# Mutating an antibody against a CcdB family protein

The surface we are looking at belongs to a CcdB family protein from Sphingomonadaceae. Our antibody Fv covered a patch of strands and loops, where hydrophobic side chains sat among acidic and basic ones. All the structures and binding outcomes here were computed, and nothing was measured.

The target: MAQSDVYILMDGGMVVDCQADHFGGIATRLVVPLEPVSQSHRQEPRLNPIFSVNGEDVMLMTQFATAIRAAELRKPIASLDHARLEIISAFDMLLTGV

The starting antibody: VH: QVQLVQSGAEVKKPGSSVKVSCKASGGSTIGLVISWVRQAPGQGLEWMGWITVLWGTANYAQKFQGRVIITADESSNTAYMELNSLKSEDTAVYYCAKLYVGFDSGSIGSRTIYFEIWGQGTMVTVSS VL: DIVLTQTPLSLPVSLGDQASISCRSSQSLLHSNGNTYLHWYLQKPGQSPKLLIYKVSNRASGVPDRFSGSGSGTDFTLKISRVEAEDLGVYFCSQNDLDRKFTFGAGTKLELK

Folding the sequences together gives this model.
């Protein structure tokens, strides 16, 4: 379980773990949903960047960030570590507007 | 695009069991969720349950709880539906379908879900 | 248990007609998250069902714009502006609740008169 790891939840939903590794001792993780790309859902390119996960384009739904129990994060399927700064930039946009 | 191919038609006696397979291929199988739906001759559609292949844990419609077992083999992207204690009223076409699972405007637990892609169906006939 | 009632059960048409199919639910499908998970499928003769409309009014990929969905609460409608031969078959509405349990309407058969 590492920052930027991508998971499939038990119901089939896809999320990325955005929580820093330093805080791995907390029972929860801050996650953001990854949605299959739909142009009708994109509100802002910086807020909702698009990534490739195992050949599928997915959108980061930053404004729907939430906490879940760490135990719900099993079997990572990919990592978005290469895009970590873009994910942080999306949170900066959400939190500050800049 | 993903395609779903089901096992062939079966003729069964009352009291026996049937196991239908559903293999996914030809596209992205990331986060594959397979649902089972049946259609008796001349009747509508009846949902039976679904499984997230990676997790291997199924959810069942209450009507089928205790009689149906839904399983999956992640390595082959294949789901299975086993229906036990067959009766003549279980005569139907059994479909597997890939669920679309997408985020919507609700909370993290909110999903837009529908039957995106259907297998060809498997006729199961239960007769003495 | 949410029951979906479709009317009519059989809808005879001529090609080029407008067709309208109703789906009524036993309780409101407006969920606390603001969404309505009502979907429409077409099953052509001898084929598996195929998605037409999701979440009341959104056309699935490849579905012609002559198909439109509308409604809210308990009352929903699928309209076909100009029926073509490829549109013949049985139309099902479906719904799911937030627990991802599904029910279907009994179907409406669109057929040539």
């Amino acid at each position: 379980m590492a920052q930027s790891d991508v998971y499939i939840l038990m119901d089939g939903g896809m999320v990325v773990d955005c929580q820093a590794d330093h805080f791995g001792g907390i029972a929860t993780r801050l996650v953001v949903p990854l949605e299959p790309v739909s142009q009708s859902h994109r509100q802002e390119p910086r807020l909702n960047p698009i990534f490739s996960v195992n050949g599928e384009d997915v959108m980061l739904m930053t404004q729907f960030a939430t906490a879940i129990r760490a135990a719900e994060l099993r079997k990572p399927i990919a990592s978005l570590d290469h895009a970590r700064l873009e994910i942080i930039s999306a949170f900066d946009m959400l939190l500050t507007g800049v | 695009q993903v395609q779903l191919v089901q096992s062939g038609a079966e003729v069964k006696k009352p009291g026996s069991s049937v196991k239908v397979s559903c293999k996914a291929s030809g596209g992205s199988t990331i986060g594959l969720v397979i649902s089972w739906v049946r259609q008796a001759p001349g009747q509508g559609l009846e949902w039976m349950g679904w499984i997230t292949v990676l997790w291997g844990t199924a959810n069942y419609a209450q009507k089928f709880q205790g009689r149906v077992i839904i399983t999956a083999d992640e390595s082959s992207n294949t789901a299975y539906m086993e229906l036990n204690s067959l009766k003549s009223e279980d005569t139907a076409v059994y479909y597997c379908a890939k669920l679309y699972v997408g985020f919507d405007s609700g909370s993290i637990g909110s999903r837009t879900i529908y039957f995106e892609i259907w297998g060809q169906g498997t006729m199961v006939t239960v007769s003495s | 248990d949410i029951v979906l009632t479709q009317t009519p059960l059989s809808l005879p048409v001529s090609l080029g007609d407008q067709a309208s199919i109703s789906c009524r639910s036993s309780q409101s499908l407006l969920h606390s998250n603001g969404n309505t998970y009502l979907h429409w499928y077409l099953q052509k003769p001898g084929q598996s069902p195929k998605l037409l409309i999701y979440k009341v009014s959104n056309r699935a990929s490849g579905v012609p714009d002559r198909f439109s969905g509308s409604g809210s609460g308990t009352d929903f409608t699928l309209k076909i502006s100009r029926v073509e031969a490829e549109d013949l078959g049985v139309y099902f509405c479906s719904q799911n609740d937030l627990d991802r349990k599904f029910t279907f309407g009994a179907g409406t058969k669109l057929e040539l008169k």

I'll mark antibody residues H: for heavy and L: for light, numbered sequentially along each chain. Residues without a prefix are the target's. Each candidate was made from the best design so far, which I'll call the working design.

1. We begin in CDR-H3 with H:Phe103Leu + H:Ile108Val. The phenylalanine had rested on Pro33 and Phe64, the isoleucine on Thr66. Modelling suggested unchanged binding, and the pair was set aside. Leucine kept both partners, added Glu35 and Met61, and hydrogen-bonded to Glu35 through its backbone. Valine only grazed the target, and nearby contacts with Pro36 and Gly12 disappeared, so gains and losses may have cancelled.

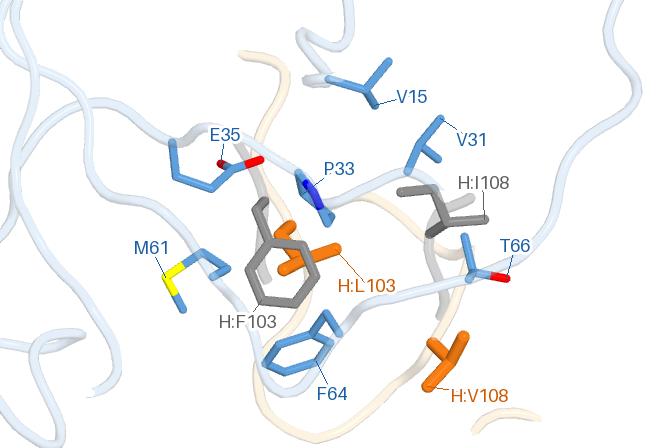
H:Phe103Leu + H:Ile108Val near Pro33, Phe64 and Thr66, with old side chains gray, new ones orange and target residues blue. Each close-up shows one of several predicted models, with close polar atoms joined by dashes; only those that persist from model to model count as bonds in the text.

2. H:Thr52Ser changed a CDR-H2 threonine that hydrogen-bonded to the backbone of Met10. In summary, the prediction was a setback, and threonine stayed. Serine hardly reached Met10, and H:Trp50 came off Asp11, although H:Ile30 gained Ile8. In this setting, threonine's methyl group may have helped aim its hydroxyl.

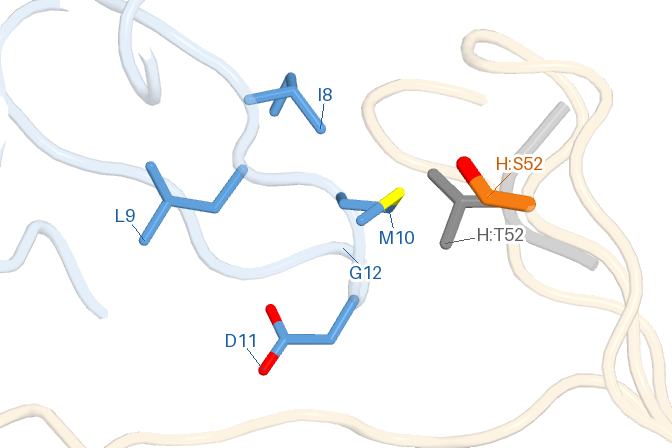
H:Thr52Ser beside the target stretch from Ile8 to Gly12.

3. H:Ile108Gly removed the CDR-H3 side chain lying against Thr66. Predicted affinity was unaltered, as was the working design. Glycine made no lasting contact, and the loop let go of Pro36 and Gly12, while the H:Phe103 backbone bonded to Glu35. The isoleucine's bulk seemed dispensable.

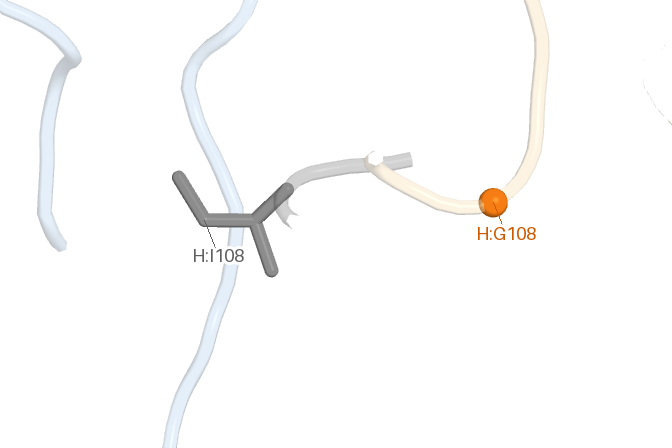
H:Ile108Gly, with the old binder laid onto the new pose and no target residue close enough to draw.

4. Next came H:Thr52Val + H:Trp55Asn + H:Tyr100His + H:Phe103Leu. Threonine had bonded to the Met10 backbone. Tryptophan had bonded to the backbones of Ile8 and Leu9 while lying against Leu9, Met10 and Arg74. Tyrosine had touched Pro36, and phenylalanine Pro33 and Phe64. If I had to sum up the prediction briefly, it'd be much worse, and the set was dropped. No reliable pose emerged. I suspect the loss of CDR-H2's hydrogen bonds and large aromatic ring, but cannot single out a mutation.

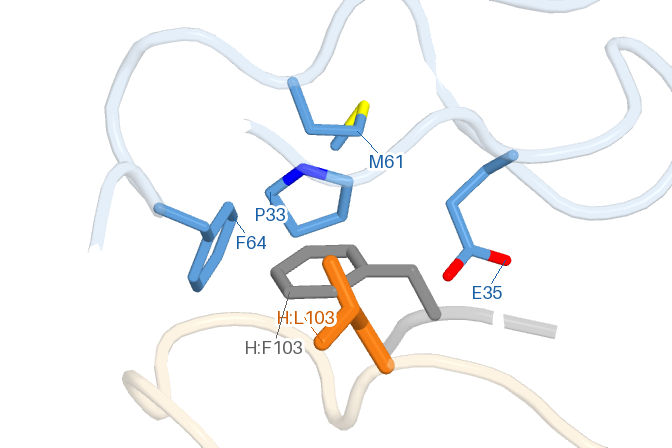
H:Phe103Leu with Pro33, Glu35, Met61 and Phe64.

5. H:Trp50His shrank a CDR-H2 ring that leaned on Asp11. The predicted outcome was no change in affinity, so tryptophan remained. Histidine lost the contact, but H:Arg111 settled against Asp11 and the H:Phe103 backbone bonded to Glu35, perhaps compensating.

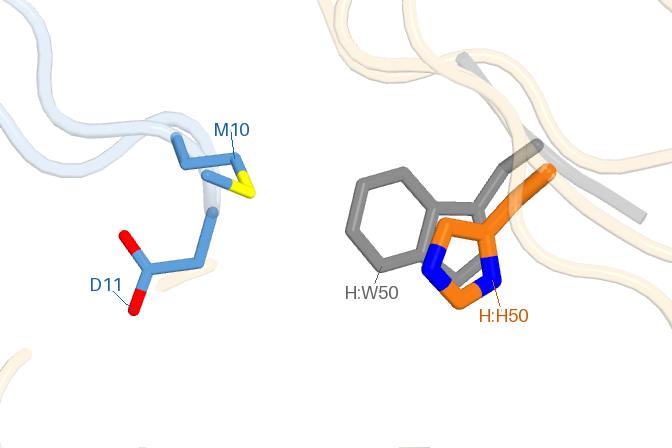
H:Trp50His beside Met10 and Asp11.

6. H:Tyr100His replaced the CDR-H3 ring resting on Pro36. Engineered into the working design, it preserved modelled binding and was not adopted. Histidine found no stable partner, while the backbone bond to Glu35 appeared again. The Pro36 contact was apparently easy to spare.

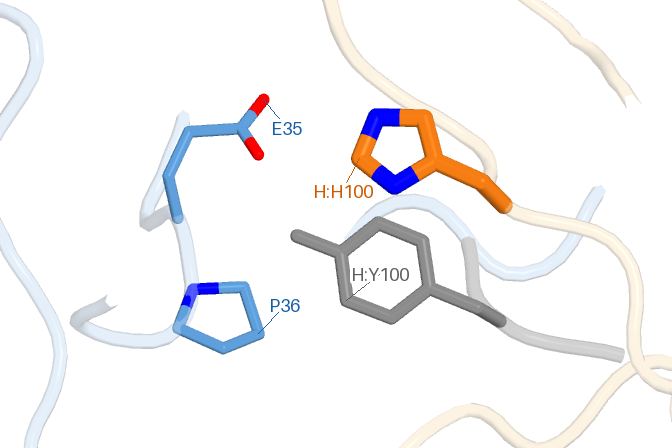
H:Tyr100His near Glu35 and Pro36.

7. H:Phe103Tyr + H:Ile108Val revisited the residues covering Pro33, Phe64 and Thr66. The calculation suggested binding much as before, and the working design stood. Tyrosine kept the ring's contacts and added Glu35, including the backbone bond, while valine skimmed the surface. There seemed to be room for a hydroxyl, with no evident reward.

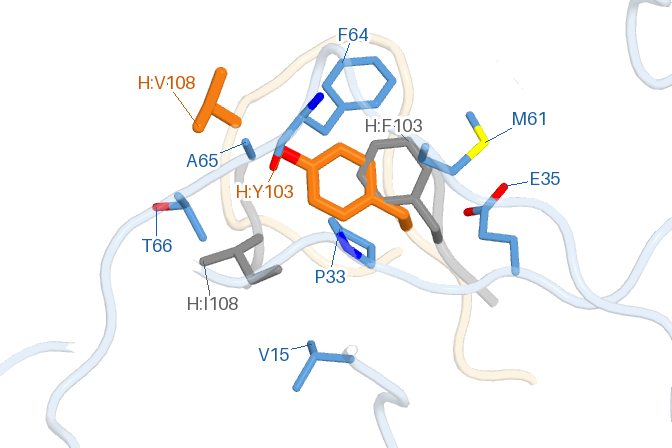
H:Phe103Tyr + H:Ile108Val among Pro33, Glu35, Phe64 and Thr66.

8. H:Ile30Val + H:Gly31Asn + H:Leu54Ile + L:Arg100Thr spanned three loops. In CDR-H1, isoleucine had touched Val53 and Asn54, and glycine had brushed Ile8 and Gly12. Leucine had lain against Ile8 and Lys75, and the CDR-L3 arginine had formed a salt bridge with Asp11. Computed affinity stayed in the same class, and nothing was kept. Valine met Asn54 and Ile77, asparagine touched Ile8 and bonded to the Gly12 backbone, and the new isoleucine kept leucine's partners. The added contacts may have offset the lost salt bridge.

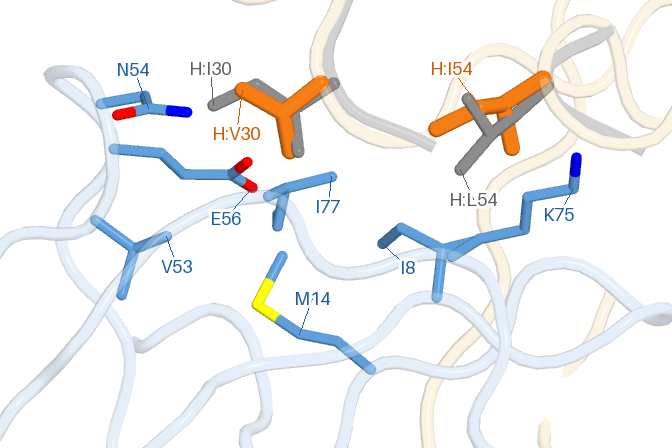
H:Ile30Val + H:Leu54Ile with Ile8, Asn54, Lys75 and Ile77.

9. Now consider H:Gly102Tyr + H:Ile108Gly + H:Ile113Thr + L:Lys101Arg. Glycine had grazed Pro36 and H:Ile108 had rested on Thr66, while the other two had no persistent contact. The predicted verdict was an improvement, and this became the working design. Tyrosine merely brushed Glu35, the new glycine brushed Thr66, and threonine and arginine stayed clear. Elsewhere, the H:Phe103 backbone bonded to Glu35, H:Arg111 pressed against Asp11 and H:Ser28 against Glu56, while H:Val101 left Gly12. CDR-H3 may have settled more comfortably, though the contacts don't identify a cause, and H:Ile108Gly alone had been neutral.

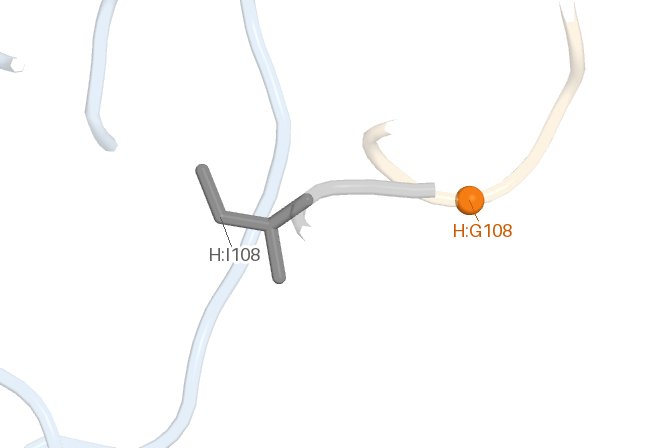
H:Ile108Gly, with the old binder overlaid on the new pose and no target residue near enough to show.

10. In H:Leu54Asn + H:Phe103Leu, the outgoing leucine touched Ile8 and Lys75, and the phenylalanine by now sat on Gly13, Val15 and Pro33. In a word, the prediction was worse, and both were discarded. Asparagine kept only Ile8, and neighbouring H:Trp55 lost Lys75 and its bond to Leu9, though its backbone gained one to Arg74. H:Leu103 traded Gly13 and Val15 for Met61 and Phe64, and touched Glu35 without the hydrogen bond. Either a polar group in a hydrophobic spot or the missing ring could have been responsible.

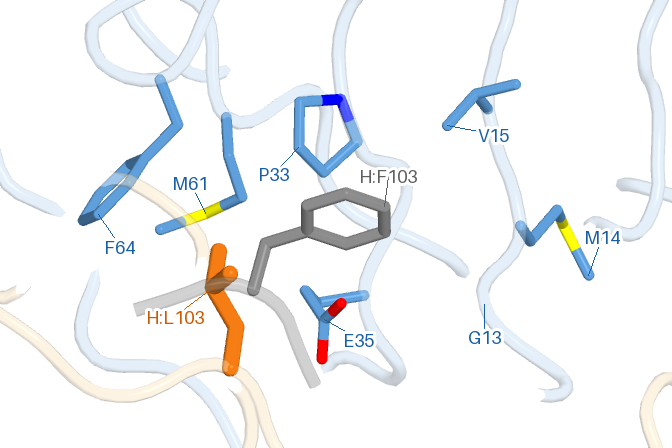
H:Phe103Leu among Gly13, Val15, Pro33, Glu35 and Phe64.

11. H:Thr52Ser returned in the new background, where threonine both touched Met10 and bonded to its backbone. The predicted outcome was a gain of affinity, and serine was carried forward. It again made little contact with Met10, but this time H:Val33 reached Asp11 and H:Val101 reached Gly12. A smaller side chain may have let the remodelled antibody sit closer to this target loop. Notice that the same mutation had hurt in candidate 2, so its effect depended on the surrounding sequence.

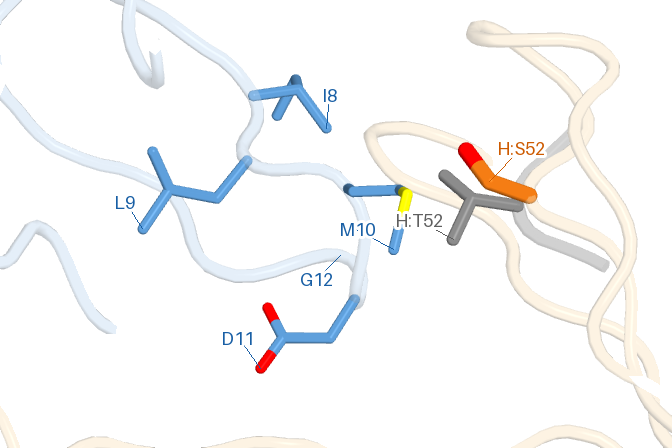
H:Thr52Ser next to Met10, Asp11 and Gly12.

12. H:Ser52Ala + H:Tyr114Trp changed that serine, lightly touching Met10, and a CDR-H3 tyrosine with no regular partner. Built into the working design, the pair greatly loosened predicted binding and was rejected. Alanine skimmed Met10 through Gly12, and tryptophan grazed Gln39. H:Val33 lost Asp11, although contacts with Asn54, Pro36 and Glu35 appeared. The missing hydroxyl or the larger ring may have disturbed the loops, but the contacts don't explain so large a loss.

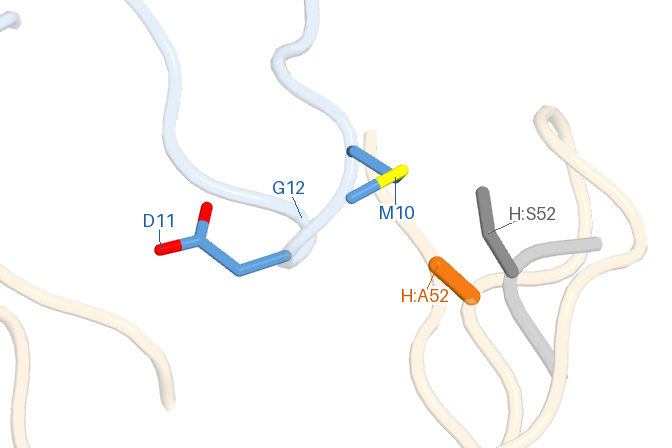
H:Ser52Ala facing Met10, Asp11 and Gly12.

13. Then came H:Ser28Asn + H:Val33Leu + H:Thr57Leu + L:Arg100Leu. Serine had brushed Glu56 and threonine Met10, while valine lay against Asp11 and arginine paired with its charge. Modelling pointed to far poorer binding, and none was retained. Asparagine bonded to Glu56, H:Leu57 covered Met10, and H:Glu74 formed a salt bridge with Lys75. However, H:Leu33 moved to Gly12, the light-chain salt bridge vanished, and H:Trp55 lost Lys75 and its Leu9 bond. Since candidate 8 had tolerated losing the arginine, I suspect the combined disruption around Asp11 and H:Trp55.

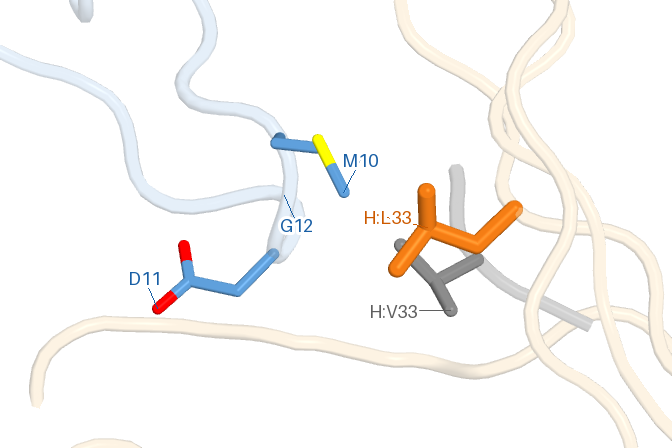
H:Val33Leu beside Met10, Asp11 and Gly12.

14. H:Tyr100Lys + H:Ser107Gly altered two CDR-H3 residues, a tyrosine then resting on Gln39 and a serine without lasting contact. The computed result was an improvement, and both joined the working design. Neither new residue engaged the target steadily, and H:Val101 lost Gly12, so the contacts offer no explanation. Lysine's charge might have suited the acidic residues of this surface, or glycine might have eased a turn in the loop.

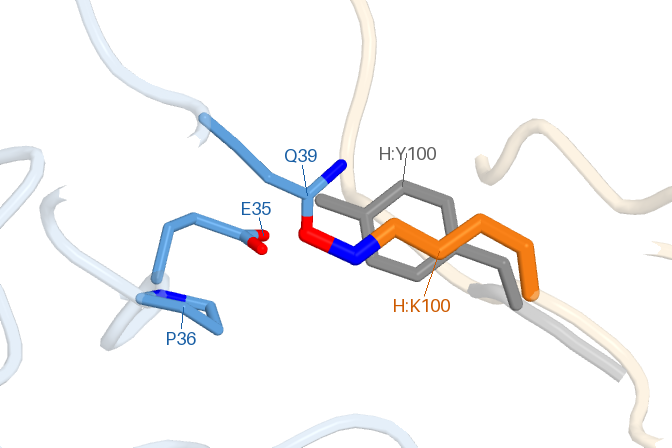
H:Tyr100Lys near Glu35, Pro36 and Gln39.

15. H:Ser28Asp replaced the CDR-H1 serine, which was now hydrogen-bonded to Glu56. Predicted affinity was severely compromised, and serine stayed. Aspartate put its negative charge right beside that of Glu56, while H:Ile30 lost Met14 and H:Trp55 lost Lys75. With only one mutation involved, repulsion between the carboxylates is a likely explanation.

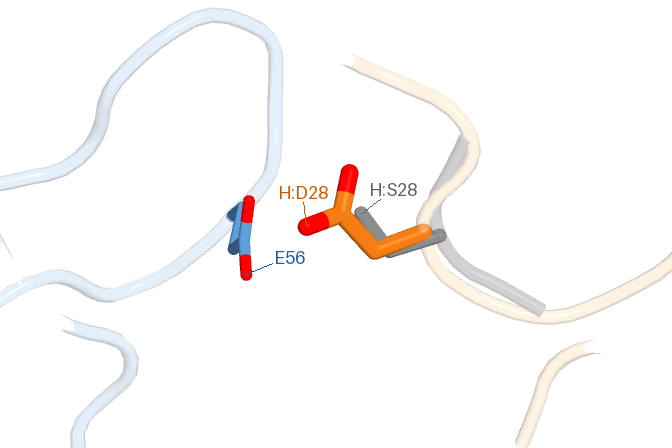
H:Ser28Asp beside Glu56.

16. H:Ser28Asn + H:Ile30Gln + H:Gly108Asp + H:Gly109Ser involved two loops. Serine had bonded to Glu56, and isoleucine had lain on Met14 and Glu56. H:Gly108 had grazed Thr66, to which H:Gly109 made a backbone hydrogen bond. My word for this prediction would be worse, and the set was left behind. Glutamine kept Met14 and bonded to Asn54 and the Val53 backbone. But asparagine touched Glu56 without bonding, aspartate found no partner, and H:Ser109 lacked the Thr66 bond. The new hydrogen bonds apparently did not repay the lost ones.

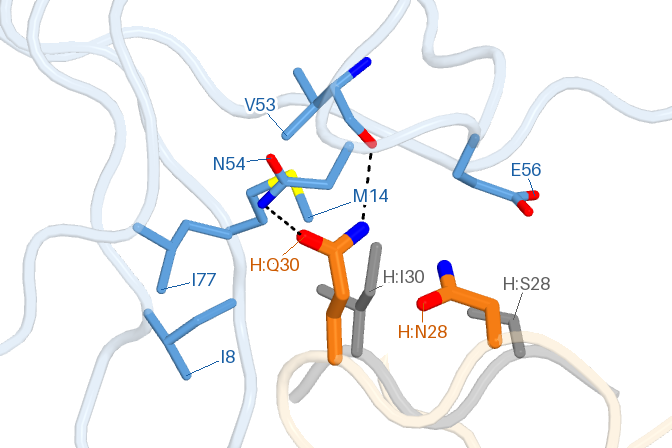
H:Ser28Asn + H:Ile30Gln with Met14, Val53, Asn54 and Glu56.

17. H:Phe103Leu + H:Asp104Lys changed the ring on Gly13, Val15 and Pro33, along with an aspartate just reaching Phe64. The predicted outcome was a large loss of affinity, so the working design stood. Leucine held Pro33 and the Glu35 bond but gave up Gly13 and Val15, as in candidate 10. Lysine only brushed Phe64. The ring may have mattered more in its newer seat, or the charge reversal may have unsettled CDR-H3.

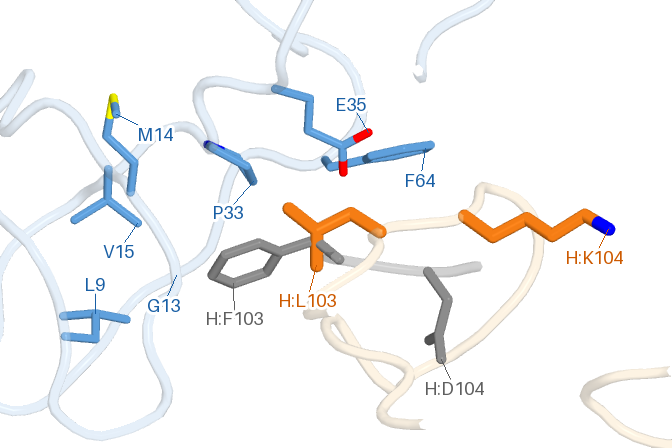
H:Phe103Leu + H:Asp104Lys near Gly13, Val15, Pro33 and Phe64.

18. H:Phe103Tyr + H:Gly108Phe enlarged both the ring on Gly13, Val15 and Pro33 and the glycine skimming Thr66. Introduced into the working design, they sharply weakened modelled binding and were not kept. Tyrosine bonded to Asp11 and the new phenylalanine covered Thr66, but the pose shifted. H:Ser28 lost Glu56, H:Ile30 lost Met14 and H:Trp50 lost Asp11, although H:Lys100 gained a salt bridge with Glu56. Tyrosine had been tolerated in candidate 7, so the added bulk of the pair may have crowded the remodelled loop.

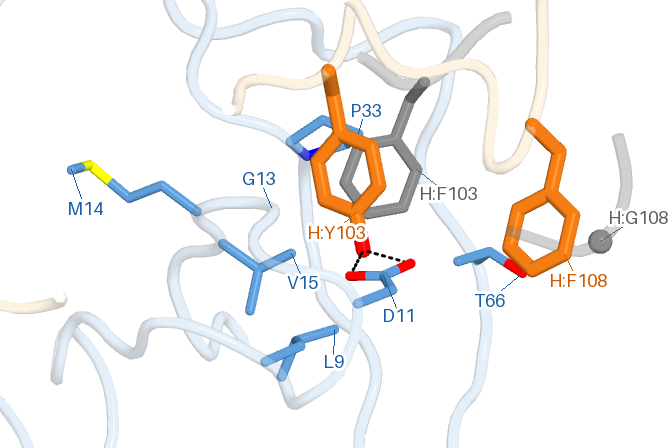
H:Phe103Tyr + H:Gly108Phe with Asp11, Val15, Pro33 and Thr66.

The best design overall was candidate 14, predicted to bind far better than the start, with a confidently modelled interface. It carried H:Thr52Ser + H:Tyr100Lys + H:Gly102Tyr + H:Ser107Gly + H:Ile108Gly + H:Ile113Thr + L:Lys101Arg.

Its sequence: VH: QVQLVQSGAEVKKPGSSVKVSCKASGGSTIGLVISWVRQAPGQGLEWMGWISVLWGTANYAQKFQGRVIITADESSNTAYMELNSLKSEDTAVYYCAKLKVYFDSGGGGSRTTYFEIWGQGTMVTVSS VL: DIVLTQTPLSLPVSLGDQASISCRSSQSLLHSNGNTYLHWYLQKPGQSPKLLIYKVSNRASGVPDRFSGSGSGTDFTLKISRVEAEDLGVYFCSQNDLDRRFTFGAGTKLELK

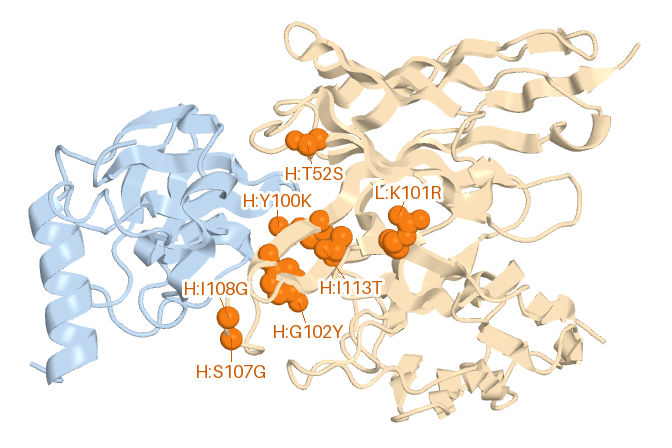
The whole final complex, with the target pale blue, the antibody pale orange and side chains that differ from the start as orange spheres.

So what does this target want? The predictions favored surrounding Asp11, with positive charge from H:Arg111 and L:Arg100 and packing from H:Val33, H:Trp50 and H:Val101. Next door, they favored a large aromatic hydrogen-bonding residue, H:Trp55, along Ile8 to Met10, with hydrophobic H:Leu54 against Ile8 and Lys75. In CDR-H1, the preferred arrangement had a small neutral hydroxyl, H:Ser28, at Glu56 and aliphatic H:Ile30 on Met14. In CDR-H3, it had the H:Phe103 ring on Gly13, Val15 and Pro33, its backbone bonded to Glu35, and a glycine-rich stretch with H:Gly109 bonded to Thr66. Serine at H:52 was favored only after the CDR3 loops had changed.

The predictions argued most directly against a negative charge beside Glu56. Less certainly, because mutations came in groups, they disfavored disturbing H:Trp55, stripping several partners from Asp11, and adding bulk at H:103 and H:108 together. The predicted gains came from residues that themselves made little contact, so the positions that shape a loop deserve as much attention as those that touch the target.